The target is a DHHA1 domain-containing protein from Poales, and the sequence used here may represent just one domain of it. The binder is a 120-residue nanobody, numbered sequentially along its chain rather than by an antibody scheme.

Target sequence: MWWCHQGLPIMVFSTDEASNKAVIYAGVPADAPNGFKVLDWLTPSIAPLKGKGGGGKNGLAQGQGSDASRVKEAMELATQIASMKLS

Starting nanobody: DVQLVESGGGLVQPGGSLRLSCAASGDISEIVFRGWYRQAPGKQRELVATIVEDYPPIYADSVKGRFTISRDNAKNTVYLQMNSLRPEDTAVYYCNARIRNSDGSSRRYWGQGTLVTVSS

Predicted starting complex, target first:
């Protein structure tokens, strides 16, 4: 796998339980496969949070979600989509 | 509890087509996401297509343009239309879903698998 010795994509979830909000930051390495676009990864991953994302420049994106109780489901989606695109 | 049941596998020649179905039944409050995995002999199971709510489906590069995932939410059923099949597509295909039950818990469920063999 040509990803084996390169930086890995990362998605970070920051939640505020009091407001039931989440902020999500996503980054893909500069040497990511040609078709692995950070917004195409972020946007479906944060759907369980009722989330919306933006950015995408320089492999960086961010999003917000209004249902922070479902972060585990979003994290699982993020992992699955990344592994599908990085295999 | 929830049960996923796949059907539609079989033997087909290269270039042929098959349509897989996966019906979900049981205690289903919400289907969070679902998709199709496959596992060829001696290989790791890989996700080939997934569908999340109303977002465009997501495909592995190896099947993009040839496979189409779709759903019928009234029947809690997801499909995989497989066209232009190649010997490399030979695998057991598994349906998978994350499903929220009536008690609010959320679990991953797997079907039993359906064998697809692409061979002349």
């Amino acid at each position: 796998m040509w990803w084996c010795h390169q930086g890995l994509p990362i998605m970070v979830f920051s939640t505020d339980e009091a407001s039931n909000k989440a902020v999500i930051y996503a980054g893909v390495p500069a040497d990511a496969p040609n078709g692995f676009k950070v917004l195409d990864w972020l946007t479906p991953s944060i759907a369980p949070l009722k989330g919306k994302g933006g950015g995408g420049k320089n492999g960086l994106a961010q999003g917000q979600g209004s249902d922070a109780s479902r972060v585990k489901e979003a994290m699982e989606l993020a992992t699955q989509i990344a592994s599908m695109k990085l295999s | 509890d929830v049960q996923l049941v796949e059907s539609g596998g079989g033997l087909v020649q290269p270039g042929g087509s098959l349509r897989l179905s996966c019906a979900a039944s049981g205690d289903i409050s919400e289907i969070v996401f679902r998709g199709w995995y496959r596992q060829a002999p001696g290989k790791q199971r890989e996700l080939v297509a997934t569908i999340v709510e109303d977002y465009p489906p997501i495909y592995a590069d190896s099947v993009k343009g040839r496979f189409t995932i779709s759903r019928d939410n009234a029947k809690n059923t997801v499909y995989l239309q497989m066209n232009s099949l190649r010997p490399e597509d030979t695998a057991v295909y598994y349906c998978n879903a994350r499903i929220r039950n009536s008690d609010g818990s959320s679990r991953r469920y797997w079907g039993q698998g359906t064998l697809v063999t692409v061979s002349s």

The site on the target is largely helical. Pro44, Ala47, Leu77, Ile81 and Met84 provide nonpolar surface, while Glu73, Glu76, Gln80 and Lys85 supply polar and charged groups. Loops contribute Pro48, Lys50, Gly51, Ser69 and Arg70.

Nothing here rests on measurement: structures and effects on binding are all predicted. Each step edits the best binder so far, called the reference, and is compared with it.

## Step 1: Position 108

With R108N, the predicted affinity of the binder for the target rises. In CDR3, Arg108 lies against the target's Glu76 and forms a salt bridge with it, whereas the shorter, neutral asparagine makes a hydrogen bond. The binder's Arg98 already pairs with Glu76, so a second positive charge may be unnecessary. R108N enters the reference.

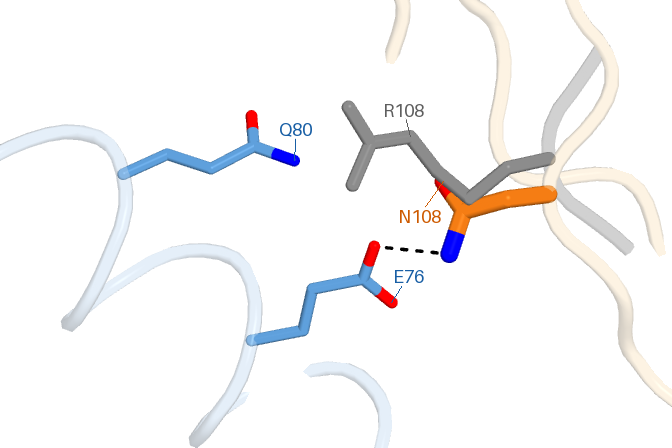
R108N near Glu76 and Gln80, with the old side chain in gray, the new one in orange and the target's residues in blue. Here and below, any dashes link polar atoms that lie close in one sampled model; the text counts only contacts that most of the models share.

## Step 2: Position 58

Under I58V, modelled binding is essentially unaffected. The smaller CDR2 side chain keeps the target's Pro44 and Ile81 but no longer reaches Met84. Meanwhile, the binder's Val52 meets the target's Ala47 and Pro48, and its Tyr55 hydrogen-bonds to the backbone of Gly51, which may offset the loss. The edit is not retained.

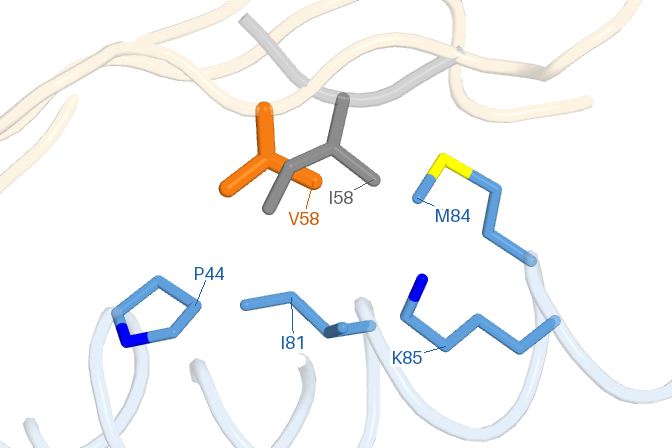
I58V beside the target's Pro44, Ile81, Met84 and Lys85.

## Step 3: Positions 33 and 100

The binder bearing F33Y+R100K is predicted to engage the target far less tightly than the reference does. In CDR1, Phe33 rests on the target's Glu76, Leu77 and Gln80; tyrosine instead covers Glu73 and Leu77 and hydrogen-bonds to Glu76. In CDR3, Lys100 loses arginine's salt bridge to the target's Glu73 while remaining near the like-charged Arg70. That imbalance could be costly, but this step cannot separate the edits, and both are dropped.

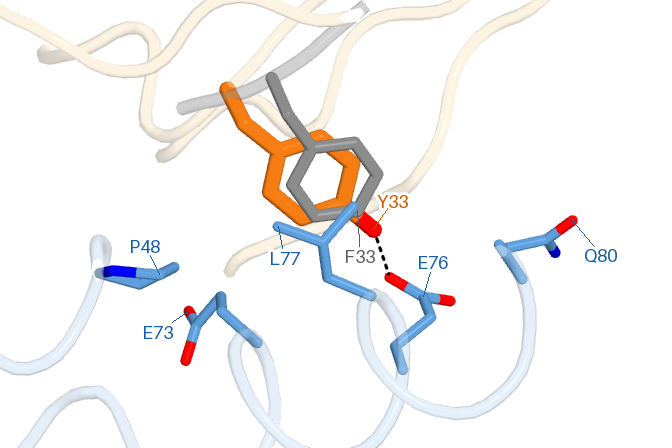
F33Y among the target's Pro48, Glu73, Glu76, Leu77 and Gln80.

## Step 4: Positions 55, 59 and 96

With Y55W+Y59S+N96R, predicted affinity falls. Trp55 in CDR2 keeps tyrosine's contacts with the target's Thr43 and Ala47 but loses Pro44. Ser59 makes a backbone hydrogen bond to the target's Lys85, which Tyr59 only grazes, and Arg96 in CDR3 replaces a marginal contact with Gln80 by a salt bridge to Glu76. The new polar links evidently do not ensure a gain, though no single edit can be blamed.

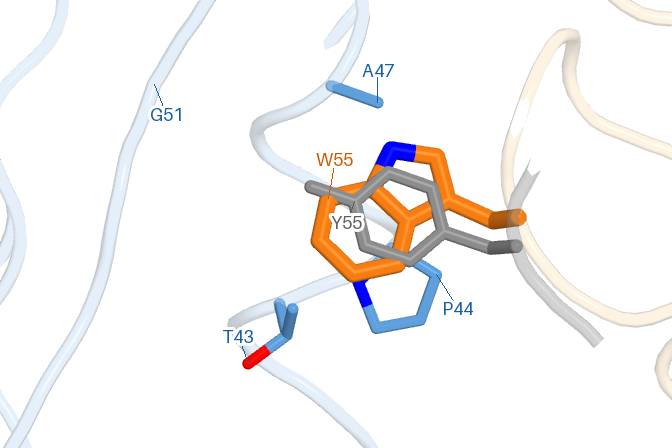
Y55W near the target's Thr43, Pro44, Ala47 and Gly51.

## Step 5: Positions 33 and 98

Under F33W+R98F, computed binding is much worse, and the binder cannot be placed reliably. The edits enlarge the ring over the target's Leu77 and remove the CDR3 salt bridge to Glu76. Either crowding or a nonpolar ring beside a carboxylate might be responsible.

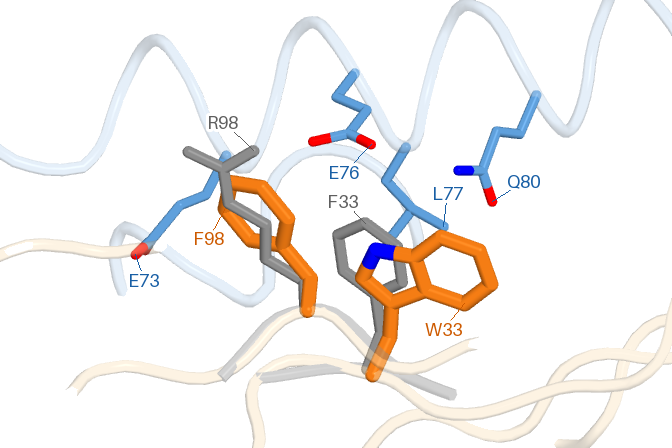
F33W+R98F laid onto the reference's pose, near the target's Glu73, Glu76, Leu77 and Gln80.

## Step 6: Position 100

The binder bearing R100K alone is expected to hold the target far less tightly than the reference does, and its position becomes uncertain. Lysine keeps the charge but lacks the broad guanidinium group with which Arg100 pairs with the target's Glu73. In this background that pairing seems important, and the edit could by itself account for step 3.

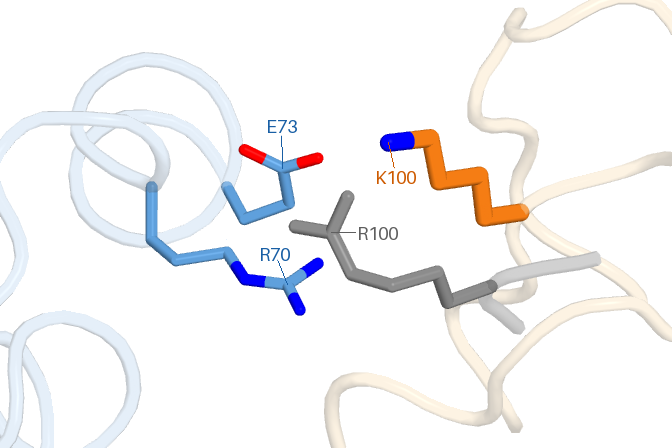
R100K beside the target's Arg70 and Glu73.

## Step 7: Positions 33, 59 and 108

With F33M+Y59L+N108Y, predicted affinity drops steeply, and no dependable bound arrangement emerges. A flexible chain replaces the ring on the target's Leu77, a bulky ring replaces the amide bonded to Glu76, and leucine takes a peripheral position near Met84 and Lys85. Their separate effects are unknown.

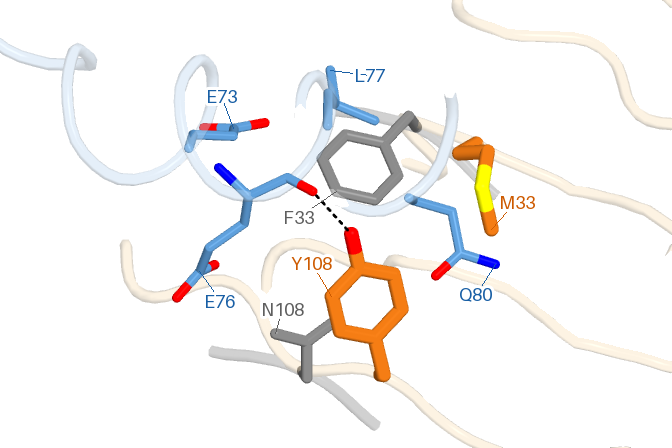
F33M and N108Y near the target's Glu73, Glu76, Leu77 and Gln80.

## Step 8: Positions 32 and 33

Under V32I+F33M, modelled binding is far worse, again without a trustworthy placement. In the reference, Val32 of CDR1 fits against the target's Pro48 and Glu73, and isoleucine adds bulk there. The recurrence of Met33 casts suspicion on losing the aromatic ring, without isolating it.

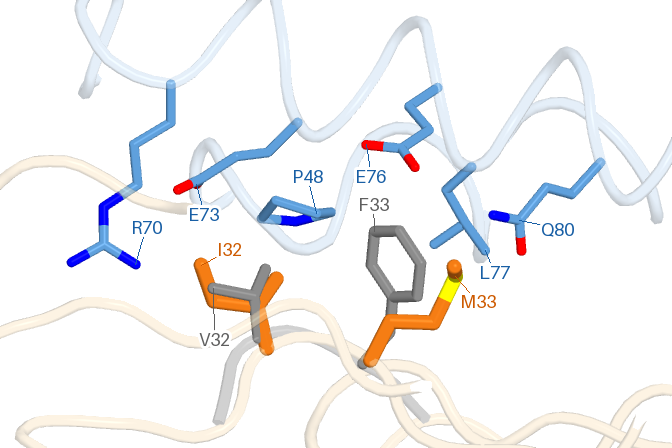
V32I+F33M superimposed on the reference's pose, with the target's Pro48, Arg70, Glu73, Glu76 and Leu77.

## Step 9: Position 50

The binder bearing T50F is predicted to engage the target much less tightly than the reference does. Thr50 in CDR2 only brushes the target's Leu77, while phenylalanine presses against both Leu77 and Met84. However, the framework's Ala60 loses Met84, and its Asp61 loses a salt bridge to Lys85. The ring may act as a wedge that lifts this edge of the binder.

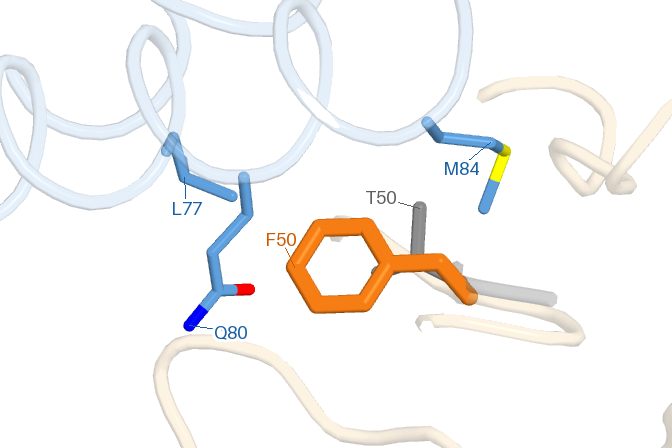
T50F near the target's Leu77, Gln80 and Met84.

## Step 10: Position 100

With R100S, computed affinity falls sharply, and the binding mode is unresolved. Serine removes the repulsion from the target's Arg70, but it is short and cannot form a salt bridge to Glu73. With the neighbouring residues unchanged, the loss apparently outweighs the relief.

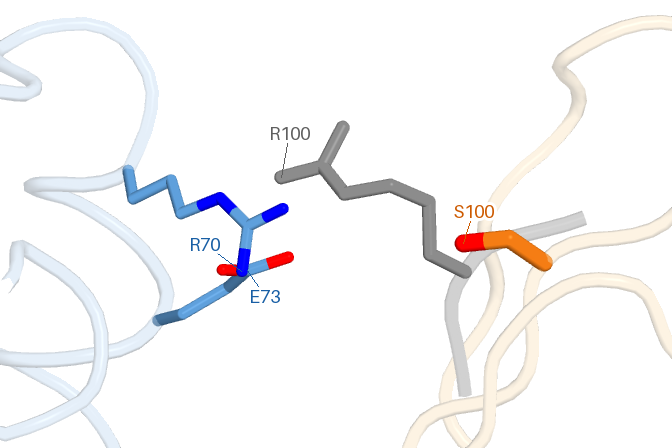
R100S placed on the reference's pose, beside the target's Arg70 and Glu73.

## Step 11: Position 33

Under F33I, predicted binding is much worse, and the model finds no convincing fit. Isoleucine is hydrophobic, but its branched shape probably cannot reproduce the flat face that Phe33 lays across the target's Glu76, Leu77 and Gln80. This single edit suggests that hydrophobicity alone is insufficient here.

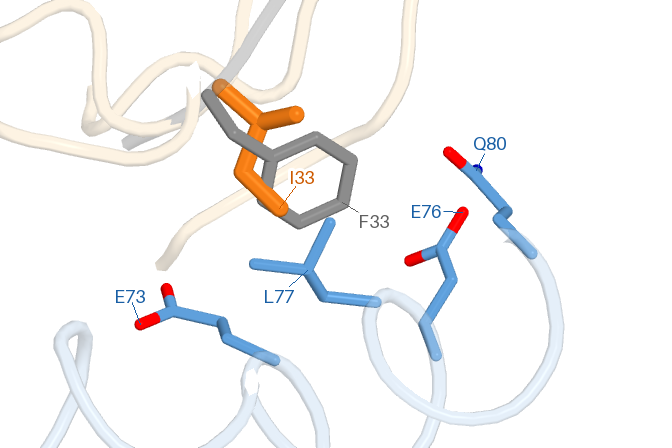
F33I overlaid on the reference's pose, near the target's Glu73, Glu76, Leu77 and Gln80.

## Step 12: Positions 33, 53 and 58

The binder bearing F33Y+E53D+I58V is predicted to engage the target more tightly than the reference does. Tyr33 keeps Leu77, trades Gln80 for Glu73 and hydrogen-bonds to the target's Glu76. In CDR2, Glu53 lies on the target's Ala47, whereas Asp53 just reaches Arg70. Val58 again gives up Met84, and the binder's Tyr55 again bonds to the backbone of Gly51. Since I58V alone was neutral, the gain plausibly involves the other edits or the combination. All three are carried forward.

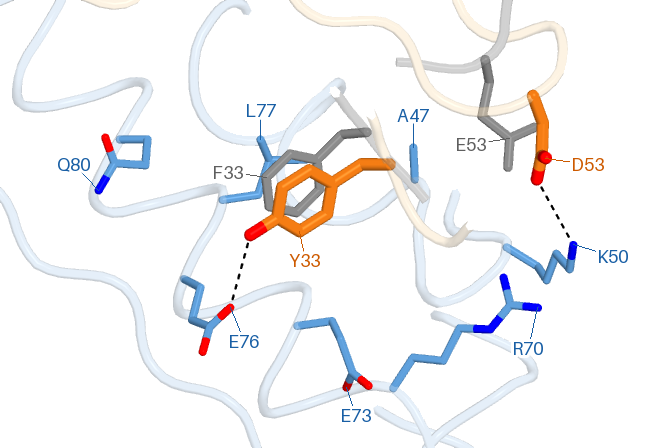
F33Y and E53D with the target's Ala47, Lys50, Arg70, Glu73, Glu76 and Leu77.

## Step 13: Position 33

With Y33W, modelled affinity declines. Tryptophan covers the target's Glu76, Leu77 and Gln80, much as phenylalanine did, but loses tyrosine's hydrogen bond to Glu76 and its contact with Glu73. A smaller ring with a hydroxyl appears better suited to this border between nonpolar and acidic surface.

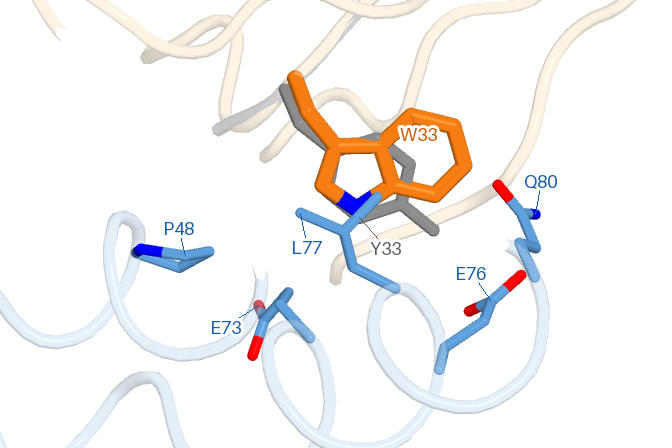
Y33W among the target's Pro48, Glu73, Glu76, Leu77 and Gln80.

## Step 14: Position 52

Under V52I, computed binding is far worse. This CDR2 residue retains the target's Ala47 and Pro48 and now also reaches Leu77. Elsewhere, the binder's Leu47 loses Gln80 and its Val58 loses Ile81. As with T50F, added bulk seems to gain a local contact by displacing neighbours.

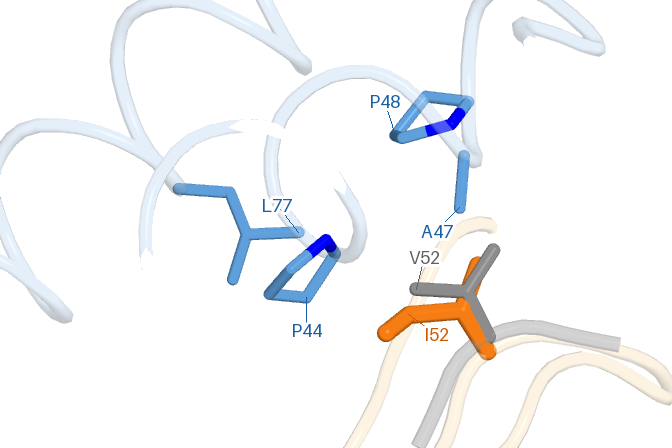
V52I near the target's Pro44, Ala47, Pro48 and Leu77.

## Step 15: Positions 98 and 106

The binder bearing R98K+S106L is expected to bind less tightly than the reference does. Lys98 preserves arginine's contact with the target's Glu73 and its salt bridge to Glu76. Leu106, also in CDR3, cannot make serine's hydrogen bond to Glu73, and the binder's Asn108 loses its bond to Glu76. Poorer hydrogen bonding to these acids is a plausible cause, although neither edit is tested alone.

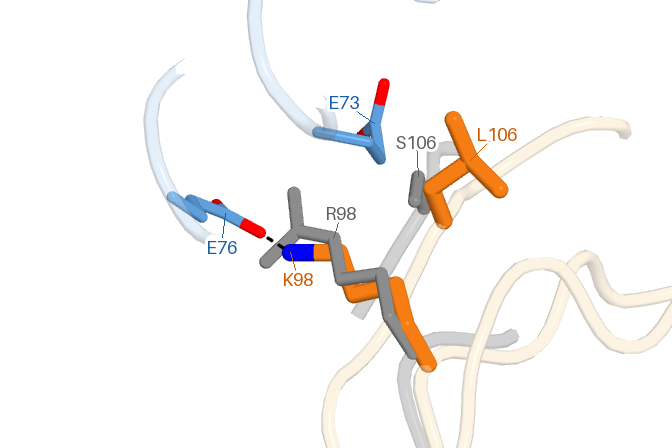
R98K+S106L facing the target's Glu73 and Glu76.

## Step 16: Positions 53 and 58

With D53S+V58I, predicted affinity falls. Ile58 regains the target's Met84, while Ser53 skims Ala47 instead of approaching Arg70. The binder's Tyr55 loses its bond to Gly51, and its Tyr33 shifts from Glu73 to Gln80. Isoleucine and valine were comparable in step 2, which hints that Asp53 matters, though the background has since changed.

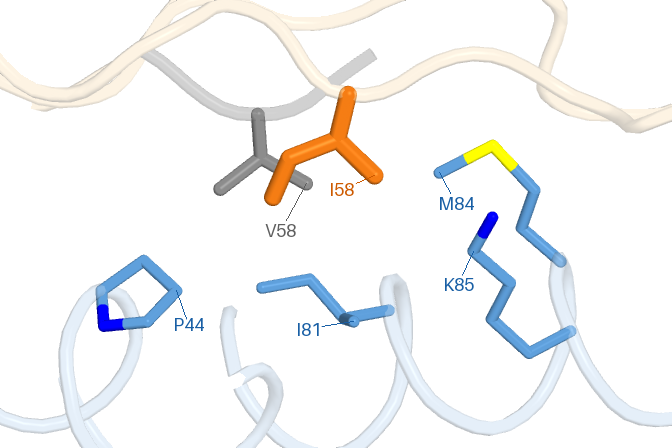
V58I beside the target's Pro44, Ile81, Met84 and Lys85.

## Step 17: Positions 33 and 58

Under Y33M+V58W, modelled binding is much worse, and the binder has no reliable orientation. Methionine removes both the ring on the target's Leu77 and the hydroxyl bonded to Glu76. Tryptophan puts a large ring where valine meets Pro44 and Ile81. Either could disrupt the fit.

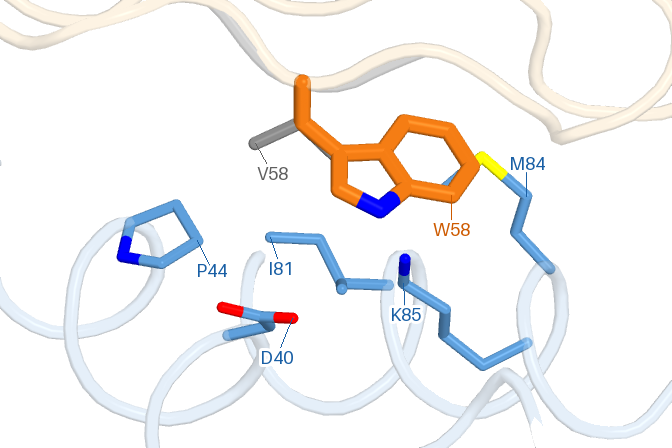
V58W set onto the reference's pose, near the target's Asp40, Pro44, Ile81, Met84 and Lys85.

## Step 18: Position 32

The binder bearing V32L is predicted to engage the target less tightly than the reference does. Leucine keeps the target's Glu73 but exchanges Pro48 for Arg70, and a new salt bridge from the binder's Arg98 to Glu73 does not make up the difference. Valine's compact shape probably fits the proline better.

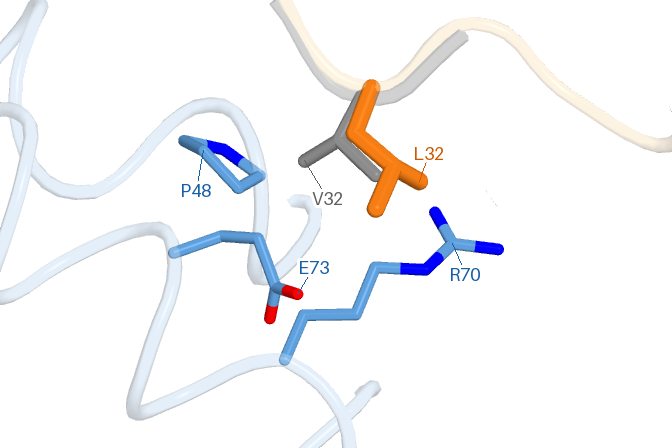
V32L near the target's Pro48, Arg70 and Glu73.

## Step 19: Positions 30 and 100

With E30N+R100K, predicted affinity rises. In CDR1, Asn30 replaces glutamate's salt bridge to the target's Arg70 with a hydrogen bond. Lys100 keeps the hydrogen bond that Arg100 now makes to the backbone of the target's Ser69, and sheds both the Glu73 salt bridge and the close approach to Arg70. Reduced repulsion may help, but the contacts do not fully explain the contrast with steps 3 and 6. The effect of lysine appears to depend on E30N, the edits of step 12, or both. Both new edits are retained.

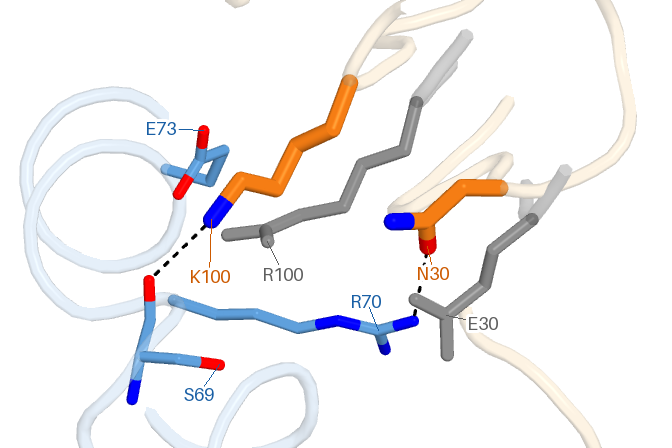
E30N+R100K with the target's Ser69, Arg70 and Glu73.

## The final design

The best design overall comes from step 19 and carries E30N+F33Y+E53D+I58V+R100K+R108N. It is predicted to bind far better than the starting nanobody, with a confidently modelled interface.

Final nanobody: DVQLVESGGGLVQPGGSLRLSCAASGDISNIVYRGWYRQAPGKQRELVATIVDDYPPVYADSVKGRFTISRDNAKNTVYLQMNSLRPEDTAVYYCNARIKNSDGSSRNYWGQGTLVTVSS

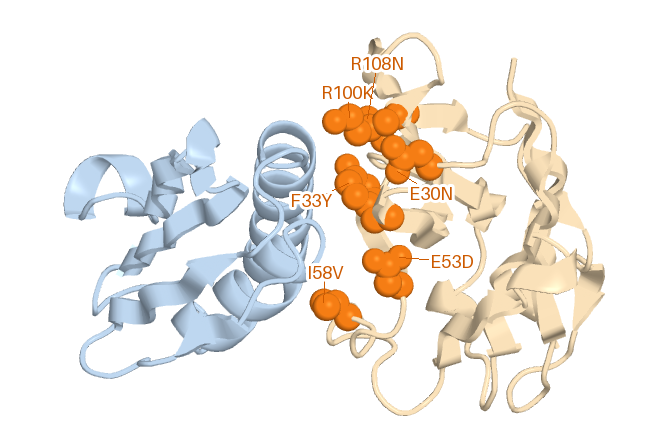
The whole final complex, with the target in pale blue, the binder in pale orange and the side chains that differ from the start as orange spheres.

## What the target asks of a binder

The predictions favor an aromatic ring at binder position 33, preferably tyrosine, lying over the target's Glu73 and Leu77. Around it they favor compact nonpolar residues: Val32 against Pro48, Val52 against Ala47 and Pro48, and valine or isoleucine at 58 against Pro44. The binder's Tyr55 reaches the Gly51 backbone, while its framework residues Tyr37, Leu47 and Ala60 cover the stretch from Gln80 to Met84.

The charged side of the site appears to need polar partners. In the final model, the binder's Asn30 hydrogen-bonds to Arg70 and its Asp53 forms a salt bridge there, Arg98 and Ser106 meet Glu73, and Lys100 bonds to the Ser69 backbone. Asparagine is favored over arginine at 108, although its bond to Glu76, like that of Tyr33, is absent from the final model. Position 100 seems to need a long basic residue, with lysine favored only alongside the other final edits.

The predictions argue against extra bulk at 32, 50 and 52, a non-aromatic residue at 33, and serine at 100. Added contacts or salt bridges are a poor guide by themselves, since several variants gain them while losing predicted affinity.